Engineer: The target is an ArsR family transcriptional regulator from Thermodesulfobacteriota: METLAFFFKALADPTRLRILRCLTHGELCVCDIMAALDMPQSTVSRHLATLRHAGLVAGRRGGKWMYYRLAEQDSHLAGSVAEMLTGPGSPLHDFPEARGDESRLRHHFETKDAAKCD

The starting nanobody, numbered sequentially along its chain, is: QVQLVESGGGLVQAGGSLRLSCAASGSTGGDNSMGWYRQAPGKERELVAAIDSDGFPDYADSVKGRFTISRDNAKNTVYLQMNSLKPEDTAVYYCNFDRLISVGGRARGENYWGKGTPVTVSS

Modelled complex:
């Protein structure tokens, strides 16, 4: 019960839901997420750590950059919840914050400095 | 993978109207944003108006109330109705198609531009 309770607690935050929605597009580095949410690195990294500890995201090192993706779930219950929230037809796309986050992420990729993560 | 064909530009007197069209063809499926940017000589390219595939528009402050963007998803075509035109609206207008895609599991931007259609507003 403790692991499952922490999984739901990690979902119960607007910023973490916005991060999960951004990751439905695929793997992103921390700078991409910062741009999408218009938030400082310290805030984004703290939320990513919570999501990672709850098993909702996975990180990997790609050179000097950290990349994050939606994690596969190892229980049927956690898998069903993750599929509802982040799979095809995700309701997270319908919230007003999603339009702003989407627009900032698109703009970020248009203007992304070649010295940043690829 | 996406080709954009603009039309409707030209010369018009101040206070007049023009309607720009941009048809997108090729791999145009999924959520995306289409719109118009403009560039006057010696200036940077700037957003004029954009509209996402759900029909939600965004306008530059300088054109609000005068320009209206609309979209026909069945034809993959975006329209810009430009009313009450001013000499400062003179520019080359570029159609833009923009979306987020996954390449090798990584999220990436994919961006396409039209060749541009000149608009001249004489005083």
């Amino acid at each position: 019960m403790e692991t499952l309770a922490f999984f739901f607690k990690a979902l119960a935050d607007p910023t973490r839901l916005r991060i999960l929605r951004c990751l439905t597009h695929g793997e992103l580095c921390v700078c991409d997420i910062m741009a999408a949410l218009d938030m400082p690195q310290s805030t984004v990294s703290r939320h990513l750590a919570t999501l990672r500890h709850a098993g909702l995201v996975a990180g990997r090192r790609g050179g000097k950059w950290m990349y994050y993706r939606l994690a596969e779930q190892d229980s049927h219950l956690a898998g069903s919840v993750a599929e509802m929230l982040t799979g095809p037809g995700s309701p997270l796309h319908d919230f007003p914050e999603a339009r702003g986050d989407e627009s900032r992420l698109r703009h970020h990729f248009e203007t992304k400095d070649a010295a940043k993560c690829d | 993978q996406v080709q954009l064909v603009e039309s409707g530009g030209g010369l018009v007197q101040a206070g007049g109207s023009l309607r720009l069209s941009c048809a997108a063809s090729g791999s145009t499926g999924g959520d995306n944003s289409m719109g118009w940017y403009r560039q006057a000589p010696g200036k940077e390219r700037e957003l004029v108006a954009a509209i996402d595939s759900d029909g939600f528009p965004d306008y530059a402050d300088s054109v609000k109330g005068r320009f209206t963007i609309s979209r026909d998803n069945a034809k993959n075509t975006v329209y810009l109705q430009m009313n009450s035109l001013k000499p400062e609206d003179t520019a080359v207008y570029y159609c833009n198609f923009d979306r987020l895609i996954s390449v090798g599991g990584r999220a990436r931007g994919e961006n396409y531009w039209g060749k541009g259609t000149p608009v001249t507003v004489s005083s």

Analyst: All structures and binding effects here come from computation rather than measurement.

Engineer: The first trial changes the binder's Leu100 to Gln, in CDR3. What happens?

Analyst: It ranks far lower. Leu100 nestles against the target's His25, Glu102, Leu105, Arg106 and Phe109, whereas the Gln variant has no reliable pose. A polar amide probably suits this largely greasy patch poorly.

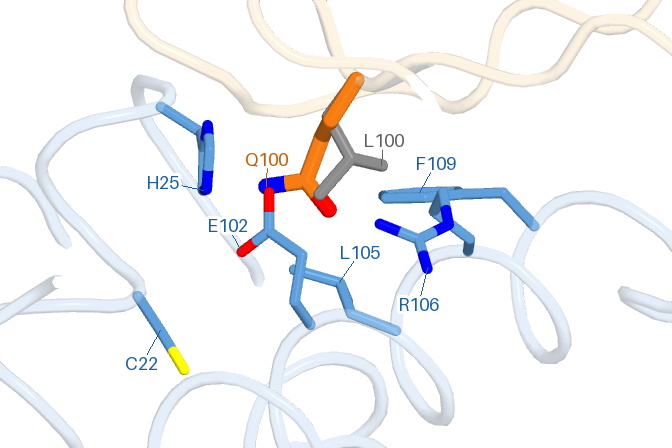
Leu100 to Gln overlaid on the parent's pose near target His25, Leu105 and Phe109, with the old side chain gray, the new one orange and target residues blue. In every panel, a dashed line is a polar contact in that particular model; some don't hold up in repeat predictions, and the text doesn't count them.

Engineer: And Leu100 to Phe?

Analyst: That is predicted to be harmless, but no better, so Leu stays. Phe touches the same target residues, which suggests that the patch accepts more than one hydrophobic shape.

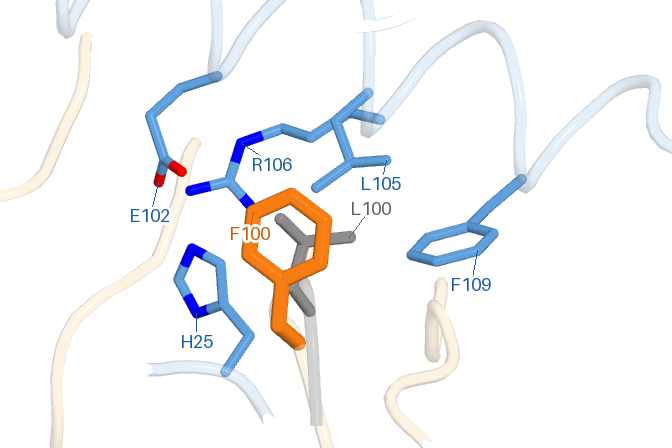
Leu100 to Phe, with target His25, Leu105 and Phe109.

Engineer: What about Ser33 to Glu in CDR1, with Gly109 to Phe in CDR3?

Analyst: Predicted affinity decreases sharply. In the parent, Ser33 grazes target Arg106 and Gly109 grazes target Phe109. The variant cannot be placed with confidence. Larger side chains may crowd the interface, but either mutation could be responsible.

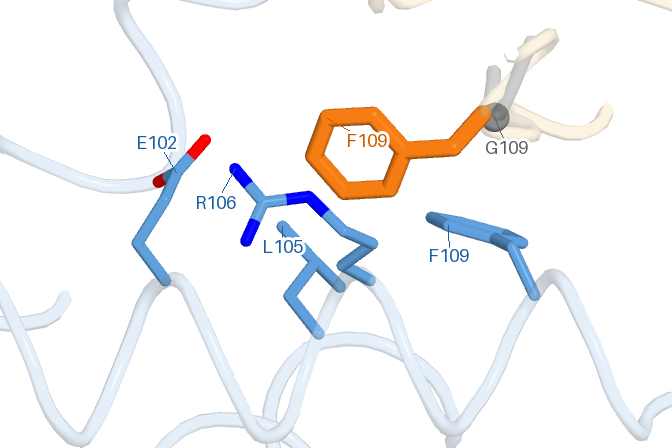
Gly109 to Phe, with target Leu105, Arg106 and Phe109.

Engineer: Suppose the binder's CDR3 takes Gly105 to Ile and Arg106 to Trp.

Analyst: The pair is far inferior by the score. Gly105 makes a backbone-to-backbone hydrogen bond with target Glu27, and the binder's Arg106 forms salt bridges with target Glu27 and Asp118. No dependable pose remains. Trp cannot supply that charge and Ile restricts the backbone, though their effects are not separated here.

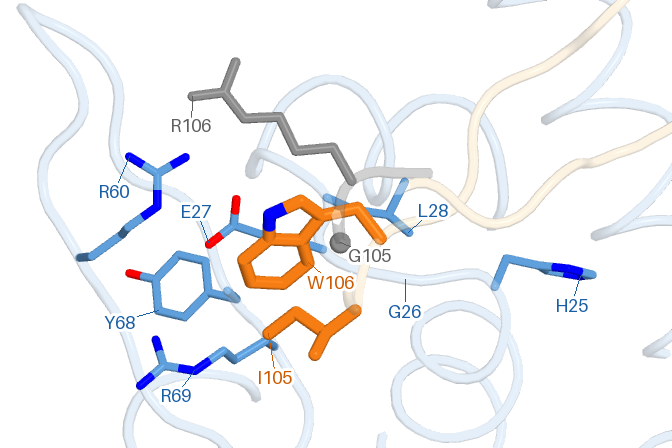
Gly105 to Ile and Arg106 to Trp overlaid on the parent's pose, with target Glu27, Leu28 and Arg60.

Engineer: How does Ser102 to Glu fare, also in CDR3?

Analyst: It ranks lower. Ser102 only brushes target His25 and Gly26, and the variant's placement is uncertain. Such light contacts do not explain the loss.

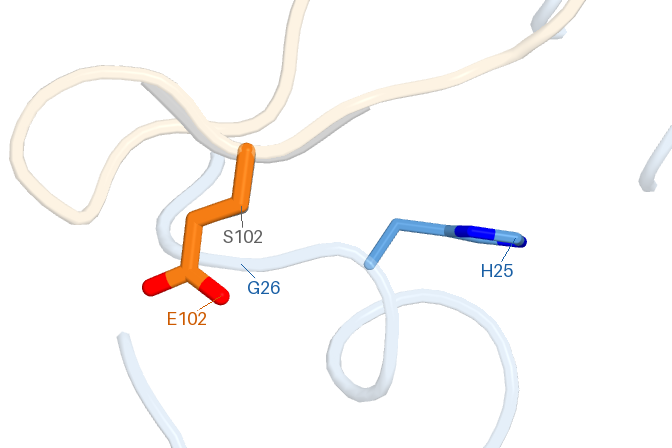
Ser102 to Glu, with target His25 and Gly26.

Engineer: What does Gly105 to Gln do by itself?

Analyst: The variant is expected to be a weaker binder, and the parent stands. Gly105 bonds to target Glu27 through its backbone, while the Gln version finds no convincing pose. Glycine may allow a loop shape that other residues adopt less easily.

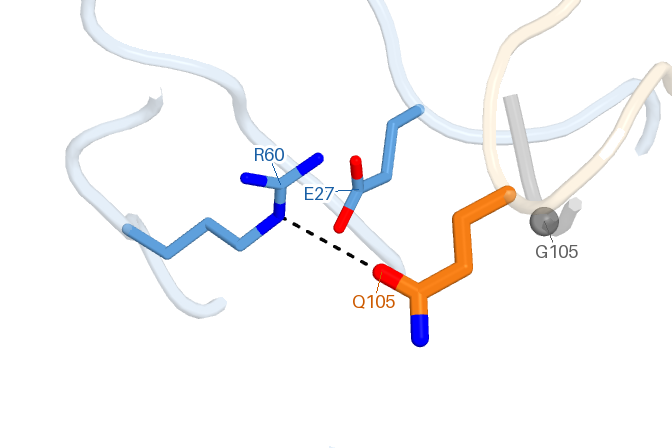
Gly105 to Gln, with target Glu27 and Arg60.

Engineer: What comes of Asp98 to Asn with Leu100 to Ile, both in CDR3?

Analyst: Predicted affinity increases, and this becomes the parent. Asp98 has a salt bridge to target Arg106 but sits near the like charge of target Glu110. Asn loses both and only skims that arginine. Ile100 keeps leucine's contacts except target Glu102, and the binder's Trp113 now rests against Glu110. Relief of repulsion may contribute, but neither mutation can take the credit alone.

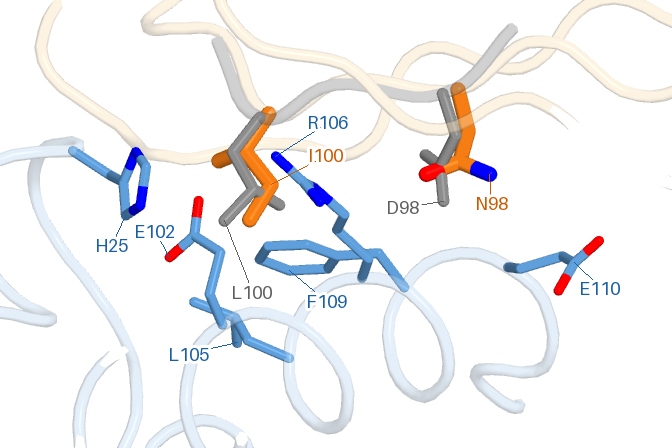
Asp98 to Asn and Leu100 to Ile, with target His25, Leu105, Arg106, Phe109 and Glu110.

Engineer: From there, what about Ile100 to Arg?

Analyst: That is predicted to be very harmful. Ile100 lies against target His25, Leu105, Arg106 and Phe109, and with Arg the pose becomes unreliable. As with Gln, the likely problem is a polar group in a hydrophobic site, here with a positive charge near the target's own arginine.

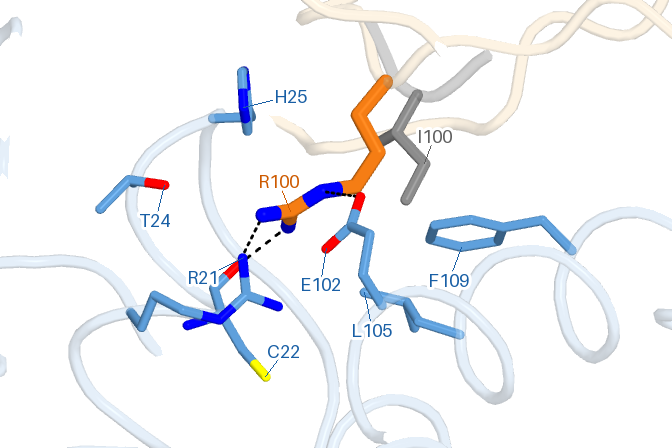
Ile100 to Arg, with target His25, Glu102, Leu105 and Phe109.

Engineer: And Asn98 to Glu together with Ile100 to His?

Analyst: This variant ranks far below the parent. Asn98's light touch on target Arg106 and Ile100's packing give way to an uncertain pose. Glu restores a negative charge near target Glu110, and His is more polar than Ile, so either could hurt.

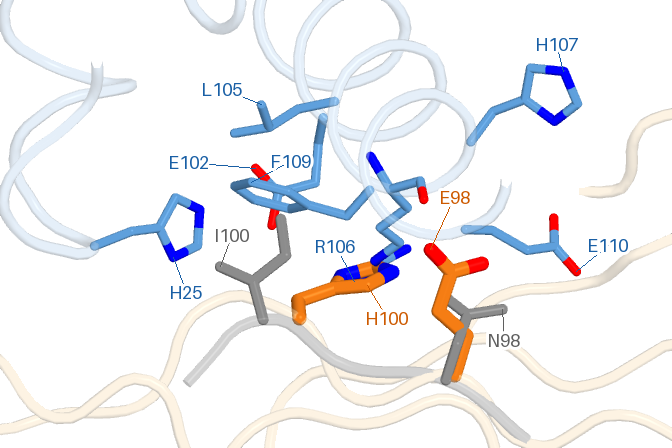
Asn98 to Glu and Ile100 to His overlaid on the parent's pose, with target His25, Arg106, Phe109 and Glu110.

Engineer: What if the binder's Arg106 goes to Asp?

Analyst: Predicted affinity decreases. In this parent, the arginine lies along target Glu27 and Tyr67, hydrogen bonds to that tyrosine and forms a salt bridge with Asp118, although the target's positive Arg60 and Lys112 are close. Asp loses those contacts and puts a negative charge beside Glu27. The site appears to prefer the long, positive side chain despite its mixed charges.

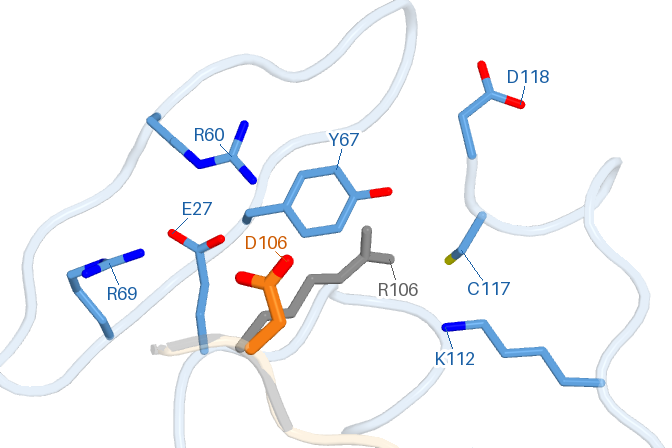
Binder Arg106 to Asp, with target Glu27, Arg60, Tyr67 and Asp118.

Engineer: Does Asp31 to Thr, in CDR1, change anything?

Analyst: The ranking is essentially unchanged, and Asp stays. Neither residue keeps a lasting contact with the target, which is probably why the swap matters so little.

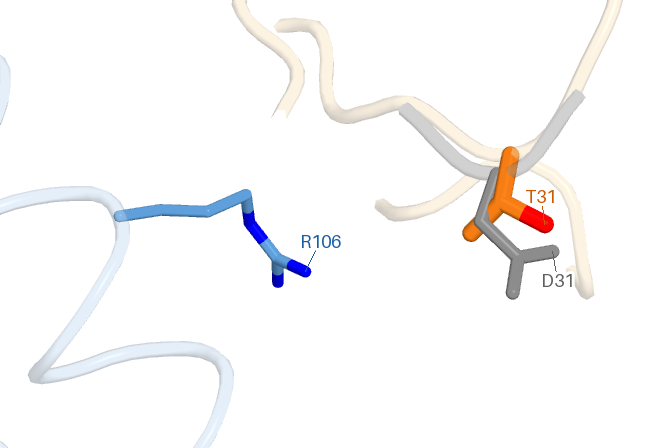
Asp31 to Thr, with target Arg106.

Engineer: What about Asn98 to Thr?

Analyst: It is superior by the score and is carried forward. Asn hardly reaches target Arg106, whereas Thr packs against target Glu110. A small, neutral, branched side chain seems to fit beside that glutamate without repelling it.

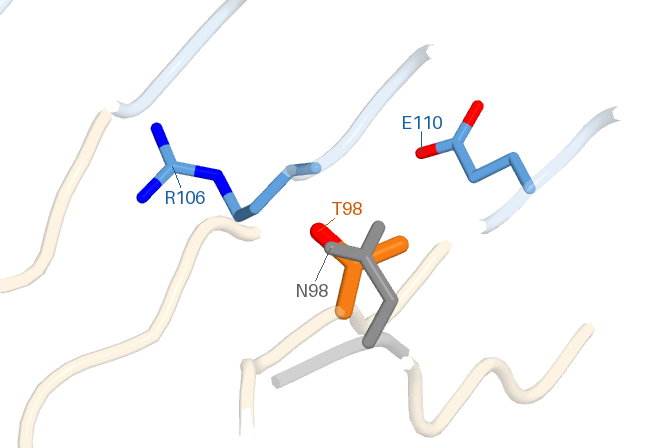
Asn98 to Thr, with target Arg106 and Glu110.

Engineer: How about Asn111 to Asp, in CDR3?

Analyst: This mutation is predicted to be harmful, so it is dropped. Both residues make only glancing contact with target Glu110. Because their shapes are so similar, the new negative charge near that glutamate is the likely cost.

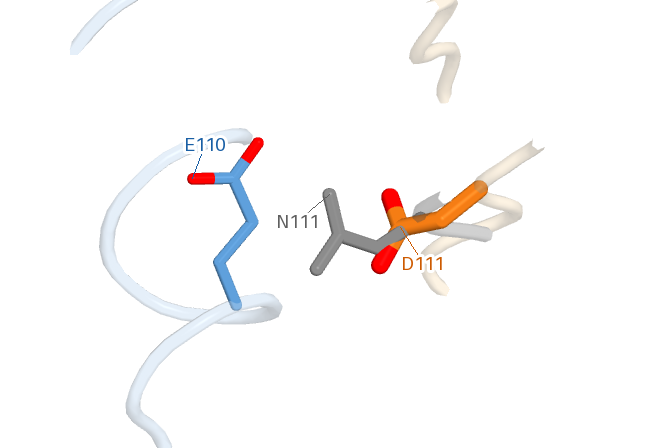
Asn111 to Asp, with target Glu110.

Engineer: And Asn96 to Leu, at the base of CDR3?

Analyst: The variant is expected to be a stronger binder and becomes the parent. Asn only grazes target Glu110, while Leu packs against it, plausibly along the glutamate's nonpolar stem. The binder's framework Tyr37 also gains contact with Glu110 and target His107, hydrogen bonding to the histidine, so some of the benefit may be indirect.

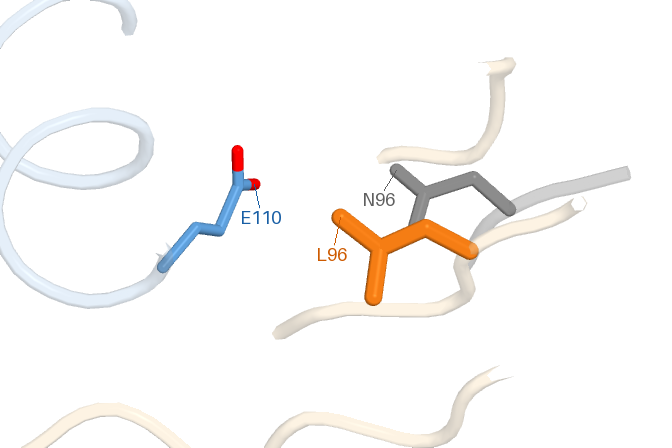
Asn96 to Leu, with target Glu110.

Engineer: What follows from Gly105 to Arg with Gly109 to Ala?

Analyst: Together they rank much lower. The parent has Gly105's backbone bond to target Glu27 and Gly109's faint contact with target Phe109, but the variant has no trustworthy pose. Every variant replacing either glycine loses ground, consistent with a loop that needs their flexibility, though Gly109 is never changed alone.

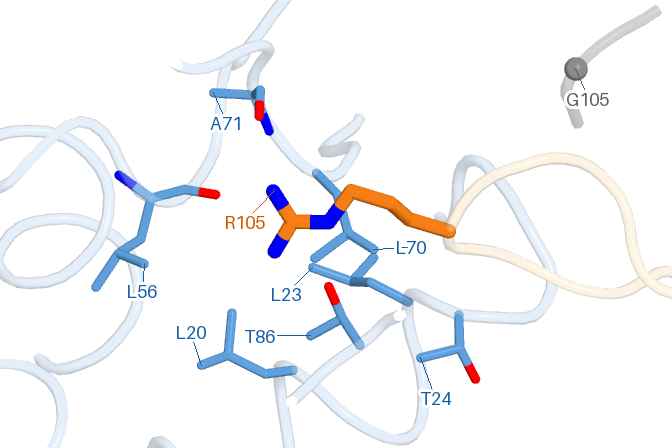
Gly105 to Arg overlaid on the parent's pose, with target Leu20, Leu23, Thr24 and Leu70.

Engineer: What does Asp58 to Glu do, in CDR2?

Analyst: It is predicted to be helpful and is kept. Asp hydrogen bonds to target Ser103. Glu retains that bond, adds a salt bridge with target Arg106, and both packs against and hydrogen bonds to target His107. The extra methylene probably gives the same charge a better reach. Elsewhere in the binder, Leu47 meets His107 as Tyr37 lets go of it, and Arg106 trades its salt bridge with target Glu27 for a hydrogen bond to target Tyr67.

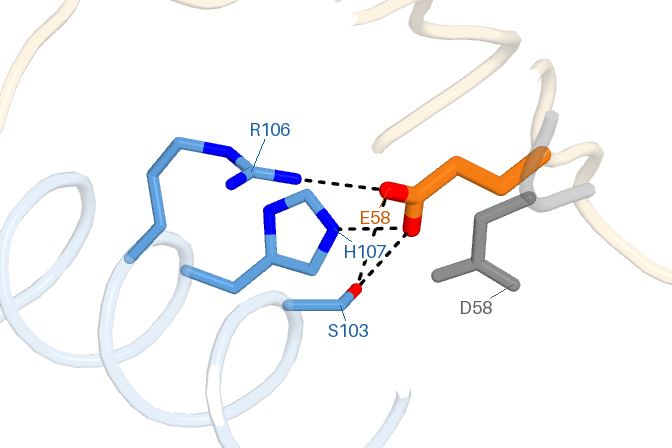
Asp58 to Glu, with target Ser103, Arg106 and His107.

Engineer: And Glu58 to Tyr with Ile100 to Trp?

Analyst: Predicted affinity decreases steeply, so the parent stays. Glu58's bonds to target Ser103, Arg106 and His107 and Ile100's hydrophobic packing give way to a doubtful pose. Tyr removes the charge, and Trp may be too large even where Phe fits, but the trial cannot tell these apart.

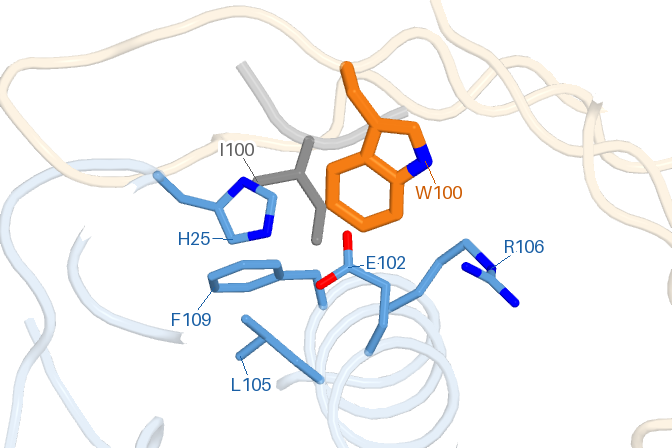
Glu58 to Tyr and Ile100 to Trp, shown at position 100 on the parent's pose with target His25, Leu105, Arg106 and Phe109.

Engineer: Which design is best overall?

Analyst: The one carrying Asp58 to Glu, Asn96 to Leu, Asp98 to Thr and Leu100 to Ile. It ranks far higher than the start, and its interface is predicted with confidence: QVQLVESGGGLVQAGGSLRLSCAASGSTGGDNSMGWYRQAPGKERELVAAIDSDGFPEYADSVKGRFTISRDNAKNTVYLQMNSLKPEDTAVYYCLFTRIISVGGRARGENYWGKGTPVTVSS

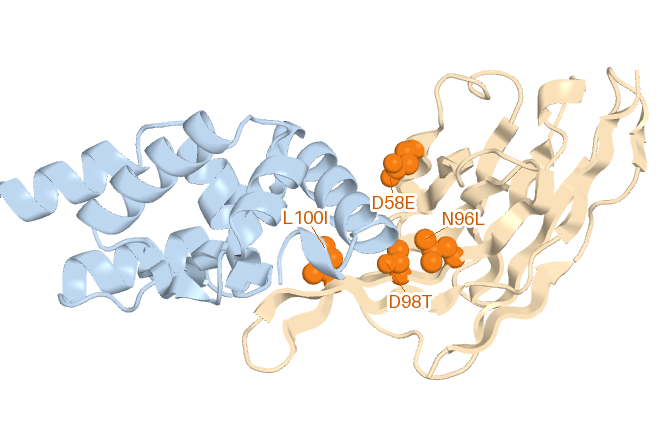
The final complex, with the target pale blue, the binder pale orange and side chains that differ from the start as orange spheres.

Engineer: What does this target want from a binder?

Analyst: The predictions favor a medium-sized hydrophobic residue at binder position 100, against target His25, Leu105, Arg106 and Phe109. Ile, Leu and Phe all serve, while Gln and Arg are strongly disfavored.

Along the target helix, they favor Glu58 reaching Ser103, Arg106 and His107, and uncharged binder residues around Glu110: Leu96, Thr98 and Asn111. The final model also has binder Tyr37 bonded to Glu110, Ser33 bonded to target Arg106, and Asp52 and Phe56 against target Arg99, although no trial isolates their contributions.

At the target's strand, the predictions favor keeping binder Gly105, which joins Ala107 in backbone bonds to Glu27, and binder Arg106, which reaches Tyr67 and Asp118. They argue against replacing the glycine at 105, adding polar or charged groups at 100, and placing acidic side chains at binder positions 102, 106 or 111.